The starting design is a 67-residue minibinder modelled against a peptidase M14 domain-containing protein from Sordariomycetes. It pairs its third strand with a target strand and lays its first helix along a target helix, while a long loop and a second helix cover the neighbouring surface. The structures and effects on binding described here are a prediction model's estimates, not measurements.

Target sequence: MWRKNRQTTPGSNCLGHDINRNWPYKWNIEDGASTNPCAEDFRGKSAGDAPETKALSGFLRKVKAAQGLKLYIDWHSYSQLFMTPYAYSCTARHPRDHELQALAKGAARAIYAVHKVQFQHGPICSTIYQASGSSVDYVADVVRADYMFTSELRDQGENGFVLPPEQILPSGEEAFAGVKYLLKNMK

Starting binder sequence: MEELRRFLVENLARRAAEPPDPGRDRPFDPDRYRPGEGVRLIKLADGSVVTIIDARTFEELAREARQ

A model of the two together, with the target as the first chain:
């Protein structure tokens, strides 16, 4: 069970915030995250109240300011997805949505070419469901990285959250093929 | 590029396979960023892994990928 951190919440015996519902951008969108501290998608008591969110958001802003943040990928398991902003809205489109969709599609094709593992692709909200307070939306609109994606690796639930050891290296090899495609085709 | 391949193949998949450890996987220190340190892998307490590439590292990797 790796979805939430182990942060305490005043007034509750349940532990954890869902870090990927905690980011301080589009954080309080109704139905995009749970306000129940015992839920797996608990958004936290306030935007960015998780130490992980504070540390990573600060780091990303430093990278942007110092050298520019060229690529950000948030990797999860599982569902075999290669996705783009936005999570908070199924109708909002990133200013460069056409380019991001082309890159996600190409990355998914490159991944498939290695071991024939099929990744779906598209904007998060329309591909899976609406999610508020996500890191990729923050990186897109607040940090303003050049390119940003959320990916979910093998499998599609056959093994739960524990990928068999013999699939670990092959999963990494196809992820590398996707990243290599991005490196060749980003501007 | 071979360094990036090894890094992703050996580190991304392995880190995704192991459980989070709050004592080991504490929030990282933003002040430790150094330009040109290559691809960064950051494991979060929720088990997710973040990859970032700054623009300086991108220029080298993109050139290698196009060869």
């Amino acid at each position: 069970m790796w979805r939430k951190n182990r942060q305490t919440t005043p007034g509750s015996n349940c532990l954890g915030h869902d870090i990927n519902r905690n980011w301080p951008y589009k954080w309080n969108i109704e139905d995009g995250a749970s306000t129940n501290p015992c839920a797996e998608d608990f958004r936290g008591k306030s935007a960015g109240d998780a130490p992980e969110t504070k540390a990573l958001s600060g780091f990303l802003r430093k990278v942007k300011a110092a050298q520019g943040l060229k690529l950000y990928i948030d990797w999860h398991s599982y569902s075999q997805l290669f996705m783009t902003p936005y999570a908070y809205s199924c109708t909002a489109r990133h200013p460069r949505d056409h380019e991001l969709q082309a890159l996600a599609k190409g990355a998914a094709r490159a991944i498939y070419a290695v071991h024939k593992v099929q990744f779906q692709h598209g904007p998060i909200c329309s591909t899976i469901y609406q999610a508020s307070g996500s890191s990729v939306d923050y990186v897109a609109d607040v940090v303003r990285a050049d390119y940003m994606f959320t990916s979910e690796l093998r499998d599609q639930g056959e093994n739960g959250f524990v990928l068999p050891p013999e699939q670990i290296l092959p999963s990494g090899e196809e992820a590398f093929a996707g990243v290599k495609y991005l490196l060749k085709n980003m501007k | 590029m071979e360094e990036l391949r090894r890094f992703l193949v050996e580190n991304l998949a392995r880190r995704a396979a192991e459980p989070p450890d709050p004592g080991r996987d504490r929030p990282f220190d933003p002040d430790r960023y150094r330009p040109g340190e290559g691809v960064r892998l950051i494991k979060l307490a929720d088990g997710s892994v973040v990859t970032i590439i700054d623009a300086r590292t991108f220029e080298e990797l993109a050139r290698e990928a196009r060869q």

Binder V49, T51 and I53 make backbone hydrogen bonds to the target strand spanning K70 to W75. Binder M1, L4, R5 and L8 gather around target F176, binder F28, P30, Y33, I42 and I52 surround target F59, and binder F58 and L61 rest on target L183. Each candidate modifies the incumbent, the best design so far, and substitutions always refer to the binder.

Against the target, D46T/V49T makes for an essentially unchanged binder in the prediction. Threonine at loop position 46 removes a negative charge near target D18, and threonine at strand position 49 keeps the backbone bond to target W75. Any relief of repulsion brings the pair no net benefit, and the starting design stays.

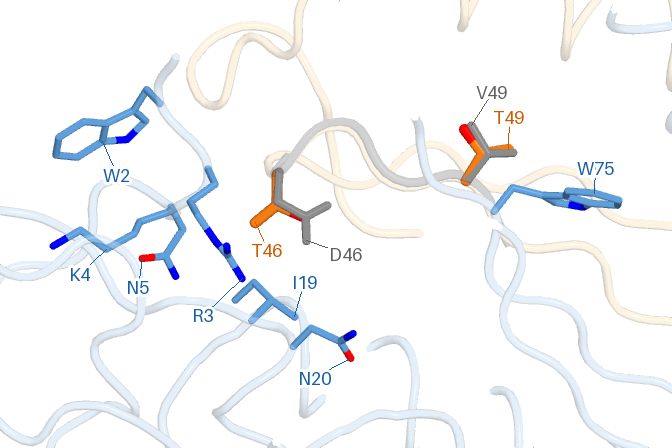
D46T/V49T near target R3, K4, I19 and W75, with old side chains gray, new ones orange and target residues blue. Throughout, dashed lines are the polar contacts of just the one model drawn; the text goes by what most predictions agree on, which may be fewer bonds.

Carrying V9I, the modelled complex appears about as stable as the incumbent. The larger first-helix side chain still touches target L169 and G172 but leaves E173. The extra methyl group seems to offer little, and it is not retained here.

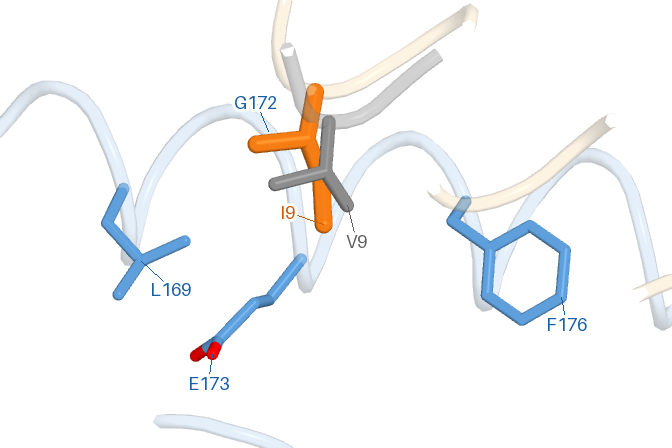
V9I beside target L169, G172, E173 and F176.

When introduced into this binder, A16L improves predicted binding. Alanine at this first-helix position has no persistent target contact, whereas leucine reaches target W75, H76 and L153. It probably fills space over a largely nonpolar patch that a methyl group cannot cover. This candidate becomes the incumbent.

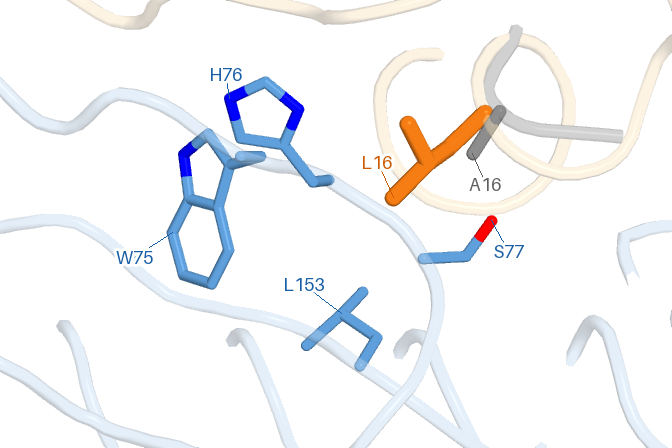
A16L with target W75, H76, S77 and L153.

The L4I/V9I variant is predicted to perform worse than the incumbent. Both positions keep their target partners, but the salt bridge from binder R5 to target E173 is lost. Isoleucine branches close to the backbone and may fit this helix less comfortably than leucine at position 4, although that substitution is not tested alone.

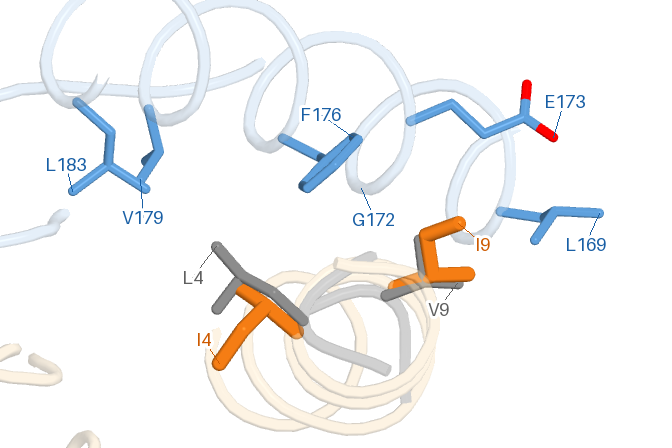
L4I/V9I facing target L169, G172, E173 and F176.

V9I/R32E makes for a better predicted binder. Binder I9 lies against target L169 and G172, while loop position 32 has no lasting target contact as either arginine or glutamate. The contacts do not explain the gain. The charge reversal may act at a distance, but V9I was neutral only on an earlier background, so credit cannot be assigned. Both substitutions are carried forward.

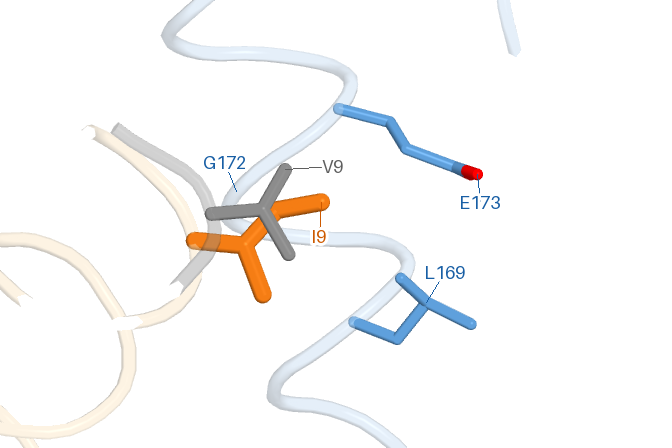
V9I next to target L169, G172 and E173.

With P35F/I53R, the modelled complex appears far less stable than the incumbent. Binder I53 had rested on target L71 and bonded to the backbone of K70 and L71; arginine keeps none of this. The binder shifts, and its residue 35 moves from target Q67 to L56. A charge at a nonpolar strand position is a plausible cause.

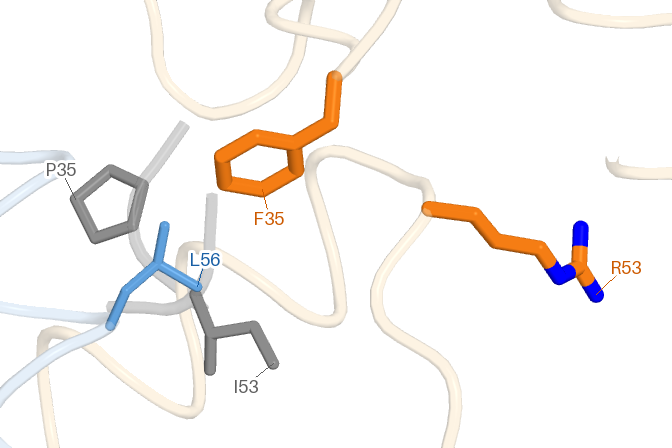
P35F/I53R and target L56, with the old binder laid onto the new pose.

Introducing G36A/S48R impairs predicted binding. Arginine on the third strand keeps the contact with target H76, reaches N20 and forms a salt bridge with D74, yet binder R5 loses its bridge to target E173. Loop position 36 stays off the target. Crowding by arginine or the loss of glycine's flexibility could outweigh the new charge pair.

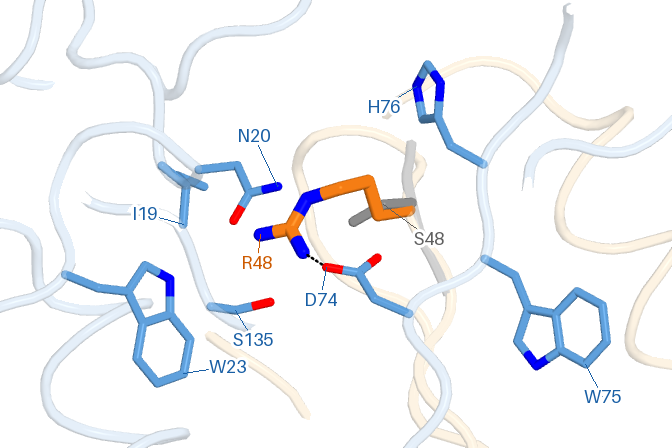
S48R among target N20, D74, W75 and H76.

The R40E/L44P variant performs far worse than the incumbent in the prediction. Both positions lie on the second strand, where glutamate gives up arginine's contact with target F59 and proline only grazes target L56. Proline also lacks a backbone amide hydrogen, so it may disturb the binder's sheet.

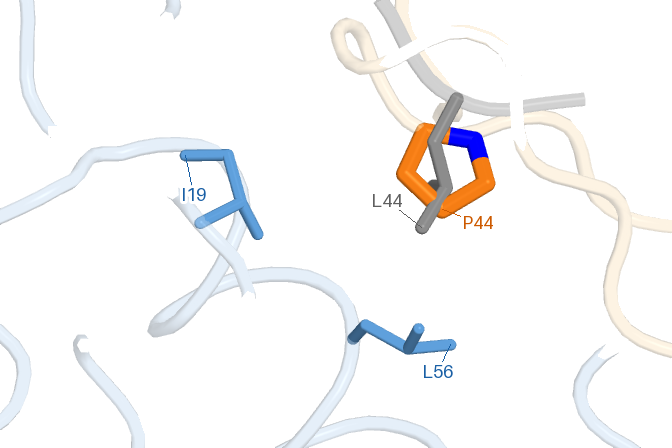
L44P near target I19 and L56.

L8F leaves the binder's predicted affinity about the same. Phenylalanine meets target F176 and V179 just as leucine does, suggesting that this first-helix site accepts an aromatic ring without rewarding it. The incumbent keeps leucine.

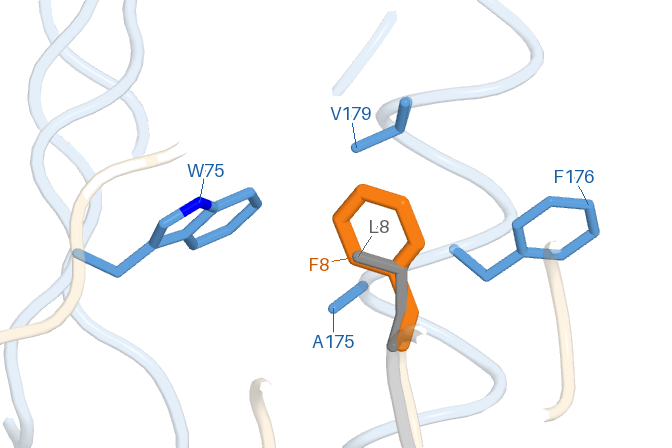
L8F with target W75, A175, F176 and V179.

Carrying M1W/R66W, the computed complex appears much less stable than the incumbent. Binder W1 adds contacts with target L183 and K184. At the other end of the chain, W66 leaves the target, forfeiting arginine's hydrogen bonds to the backbone of target K184 and M186. Arginine suits the exposed carbonyls at a helix end, and its loss may outweigh the added packing.

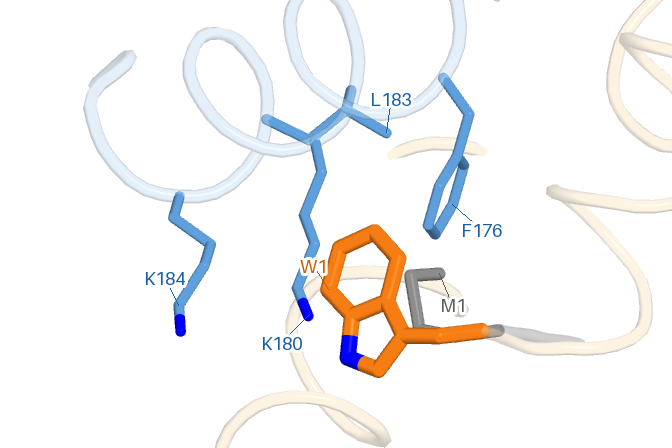
M1W beside target F176, K180, L183 and K184.

In this binder, L8M/F58Q severely impairs predicted binding. Methionine keeps leucine's partners and adds target W75 and A175. Glutamine on the second helix stays near target K70 and M186 but loses L183. Replacing a ring with a polar amide on this nonpolar surface is the likelier cause, though the two effects are not separated.

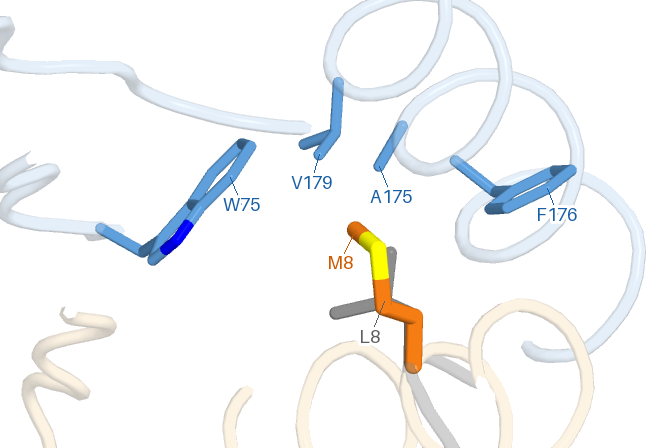
L8M facing target W75, A175, F176 and V179.

The P20L/A55H variant is predicted to perform on par with the incumbent. Histidine at the start of the second helix keeps the backbone bond to target G68, touches Q67 and K70, and hydrogen-bonds to D146. Loop position 20, meanwhile, lets go of target W2. The changes may cancel, and neither is kept.

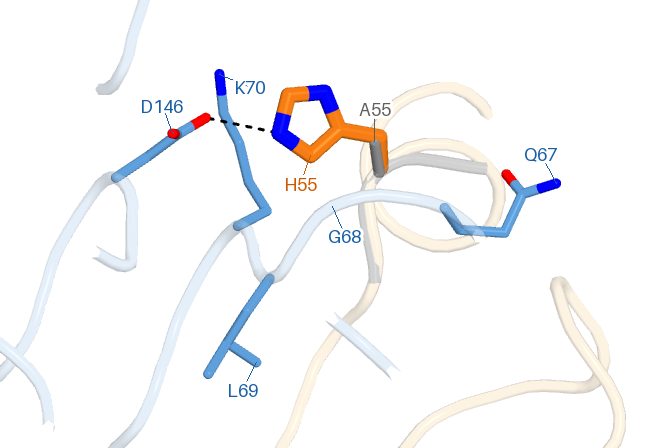
A55H with target Q67, G68, K70 and D146.

D46S/A62K yields a binder of similar expected affinity. Serine removes the charge near target D18 and keeps I19, but loses R3 and K4. Lysine on the second helix merely brushes target L183, M186 and K187. Again, a pair that neutralizes position 46 shows no advantage, and the incumbent stands.

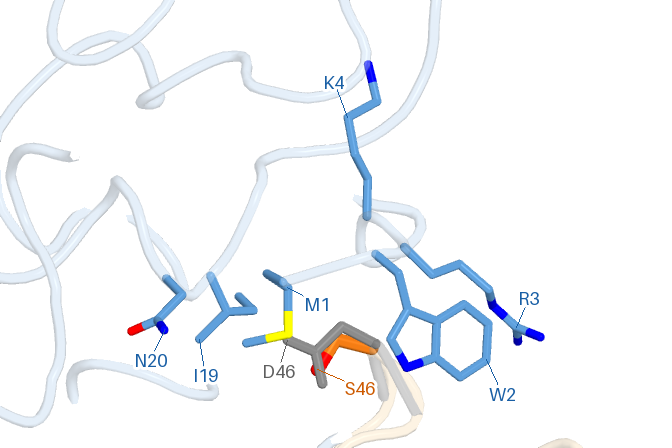
D46S near target R3, K4 and I19.

With V50F, the modelled complex appears less stable than the incumbent. The ring on the third strand keeps target Y72 and reaches L56 and D74, but binder L44 loses its own contact with target L56. Phenylalanine seems to displace a neighbour in a space that valine already fits.

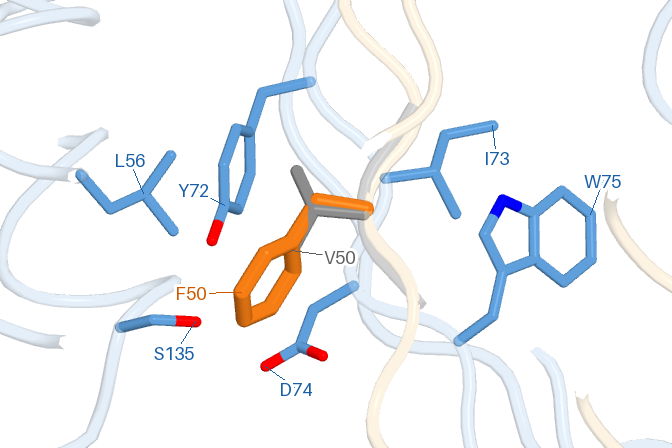
V50F among target L56, Y72 and D74.

Introducing E37P weakens predicted binding. Neither residue at this loop position holds a target contact, so the cause is presumably indirect, perhaps a restricted backbone. In the first helix, binder L4 parts from target F176 and binder R5 loses packing against target E173.

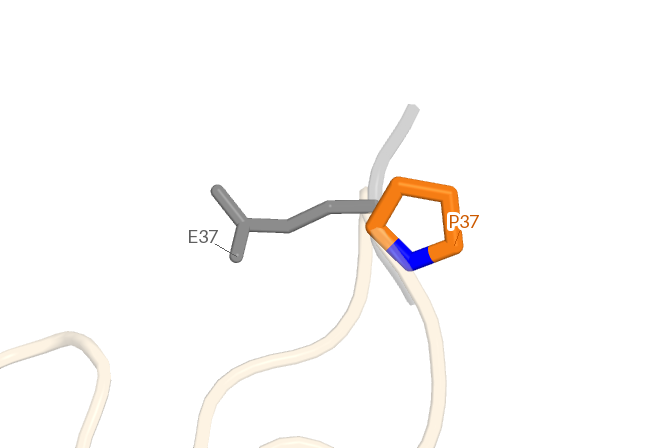
E37P, with no target residue close enough to be drawn.

The P35F/D54P variant is predicted to outperform the incumbent. Binder residue 35 gives up target Q67, while proline at the end of the third strand retains Q67 and adds target V63. The long loop also rearranges, bringing binder P22 to target R6 and binder P27 to target E52. Proline may contribute nonpolar packing and rigidity, but neither substitution is isolated. Both are carried forward.

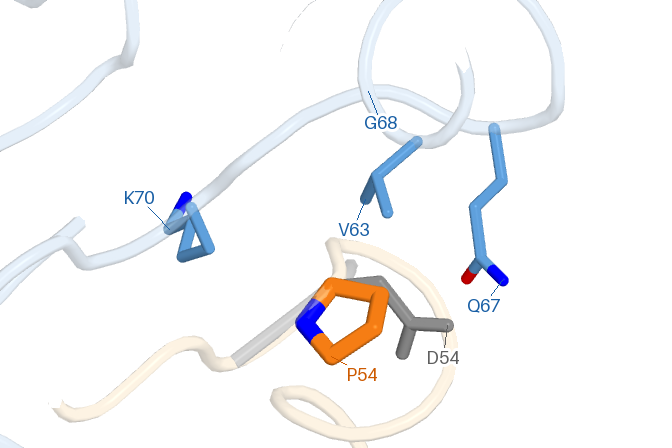
D54P beside target V63, Q67, G68 and K70.

D25P makes little difference to predicted binding. This loop position has no steady partner before or after, and nearby binder P27 slips off target P51 and E52, suggesting that those contacts are dispensable. The substitution is not adopted.

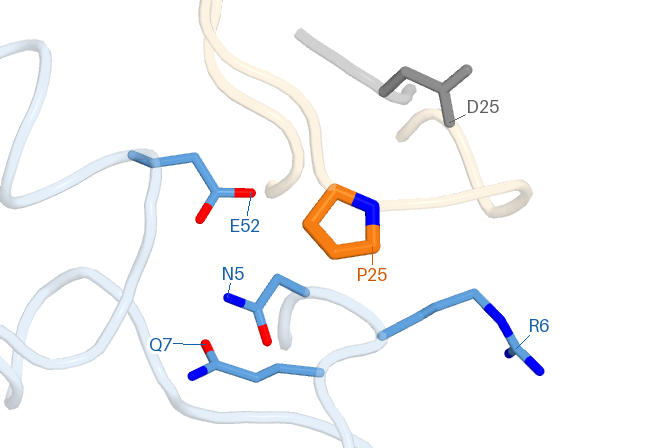
D25P and target N5, R6, Q7 and E52, with the old binder laid onto the new pose.

Carrying T51V/P54D, the modelled complex appears about as stable as the incumbent. Valine keeps the backbone bond to target I73 and trades threonine's hydrogen bond with target W75 for nonpolar contact. The restored aspartate loses target V63, which binder I52 now touches. Either proline matters little or valine compensates for its removal, and the incumbent is unchanged.

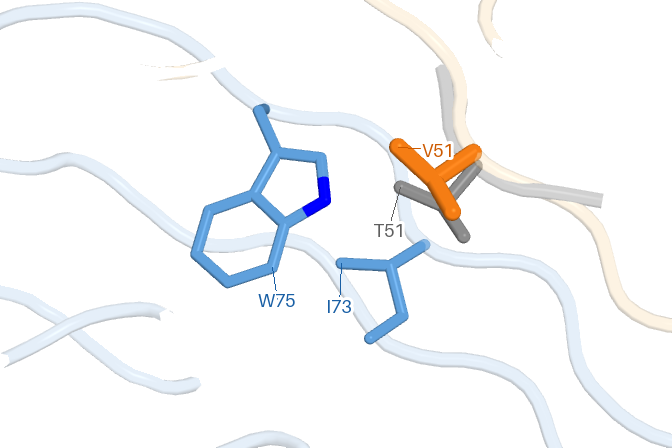
T51V next to target I73 and W75.

The best design overall carries V9I/A16L/R32E/P35F/D54P. It is predicted to bind far better than the starting design, and its interface is modelled with confidence.

Final binder sequence: MEELRRFLIENLARRLAEPPDPGRDRPFDPDEYRFGEGVRLIKLADGSVVTIIPARTFEELAREARQ

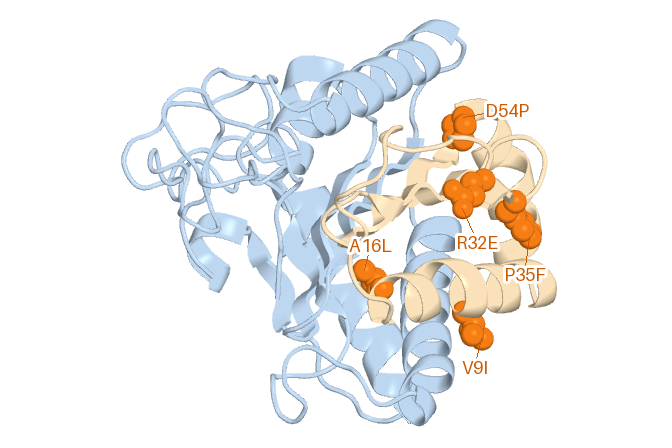
The whole final complex, with the target pale blue, the binder pale orange and side chains that differ from the start as orange spheres.

For this target, the predictions favor a paired strand flanked by well-fitted nonpolar side chains. Binder positions 49, 51 and 53 supply the backbone bonds, with compact valine preferred at 50 and isoleucine retained at 53. Nonpolar residues at first-helix positions 4, 8 and 9 cover the target helix from L169 to V179. Leucine at 16, reaching target W75, H76 and L153, is the one gain traced to a single substitution. Binder F28, I42, L44 and I52 cover the patch around target L56 and F59. Paired substitutions further suggest keeping a large nonpolar residue at 58 against target L183 and arginine at 66 for the target backbone. Binder I9 with E32, and F35 with P54, are supported only as pairs.

The predictions disfavor extra bulk at binder position 50 and proline at 37. With less certainty, because each came with another substitution, they also disfavor proline at 44 and arginine at 48 or 53. Added contacts alone are a poor guide: a larger side chain is favored where it appears to fill vacant space while leaving the strand pairing and neighbouring contacts intact.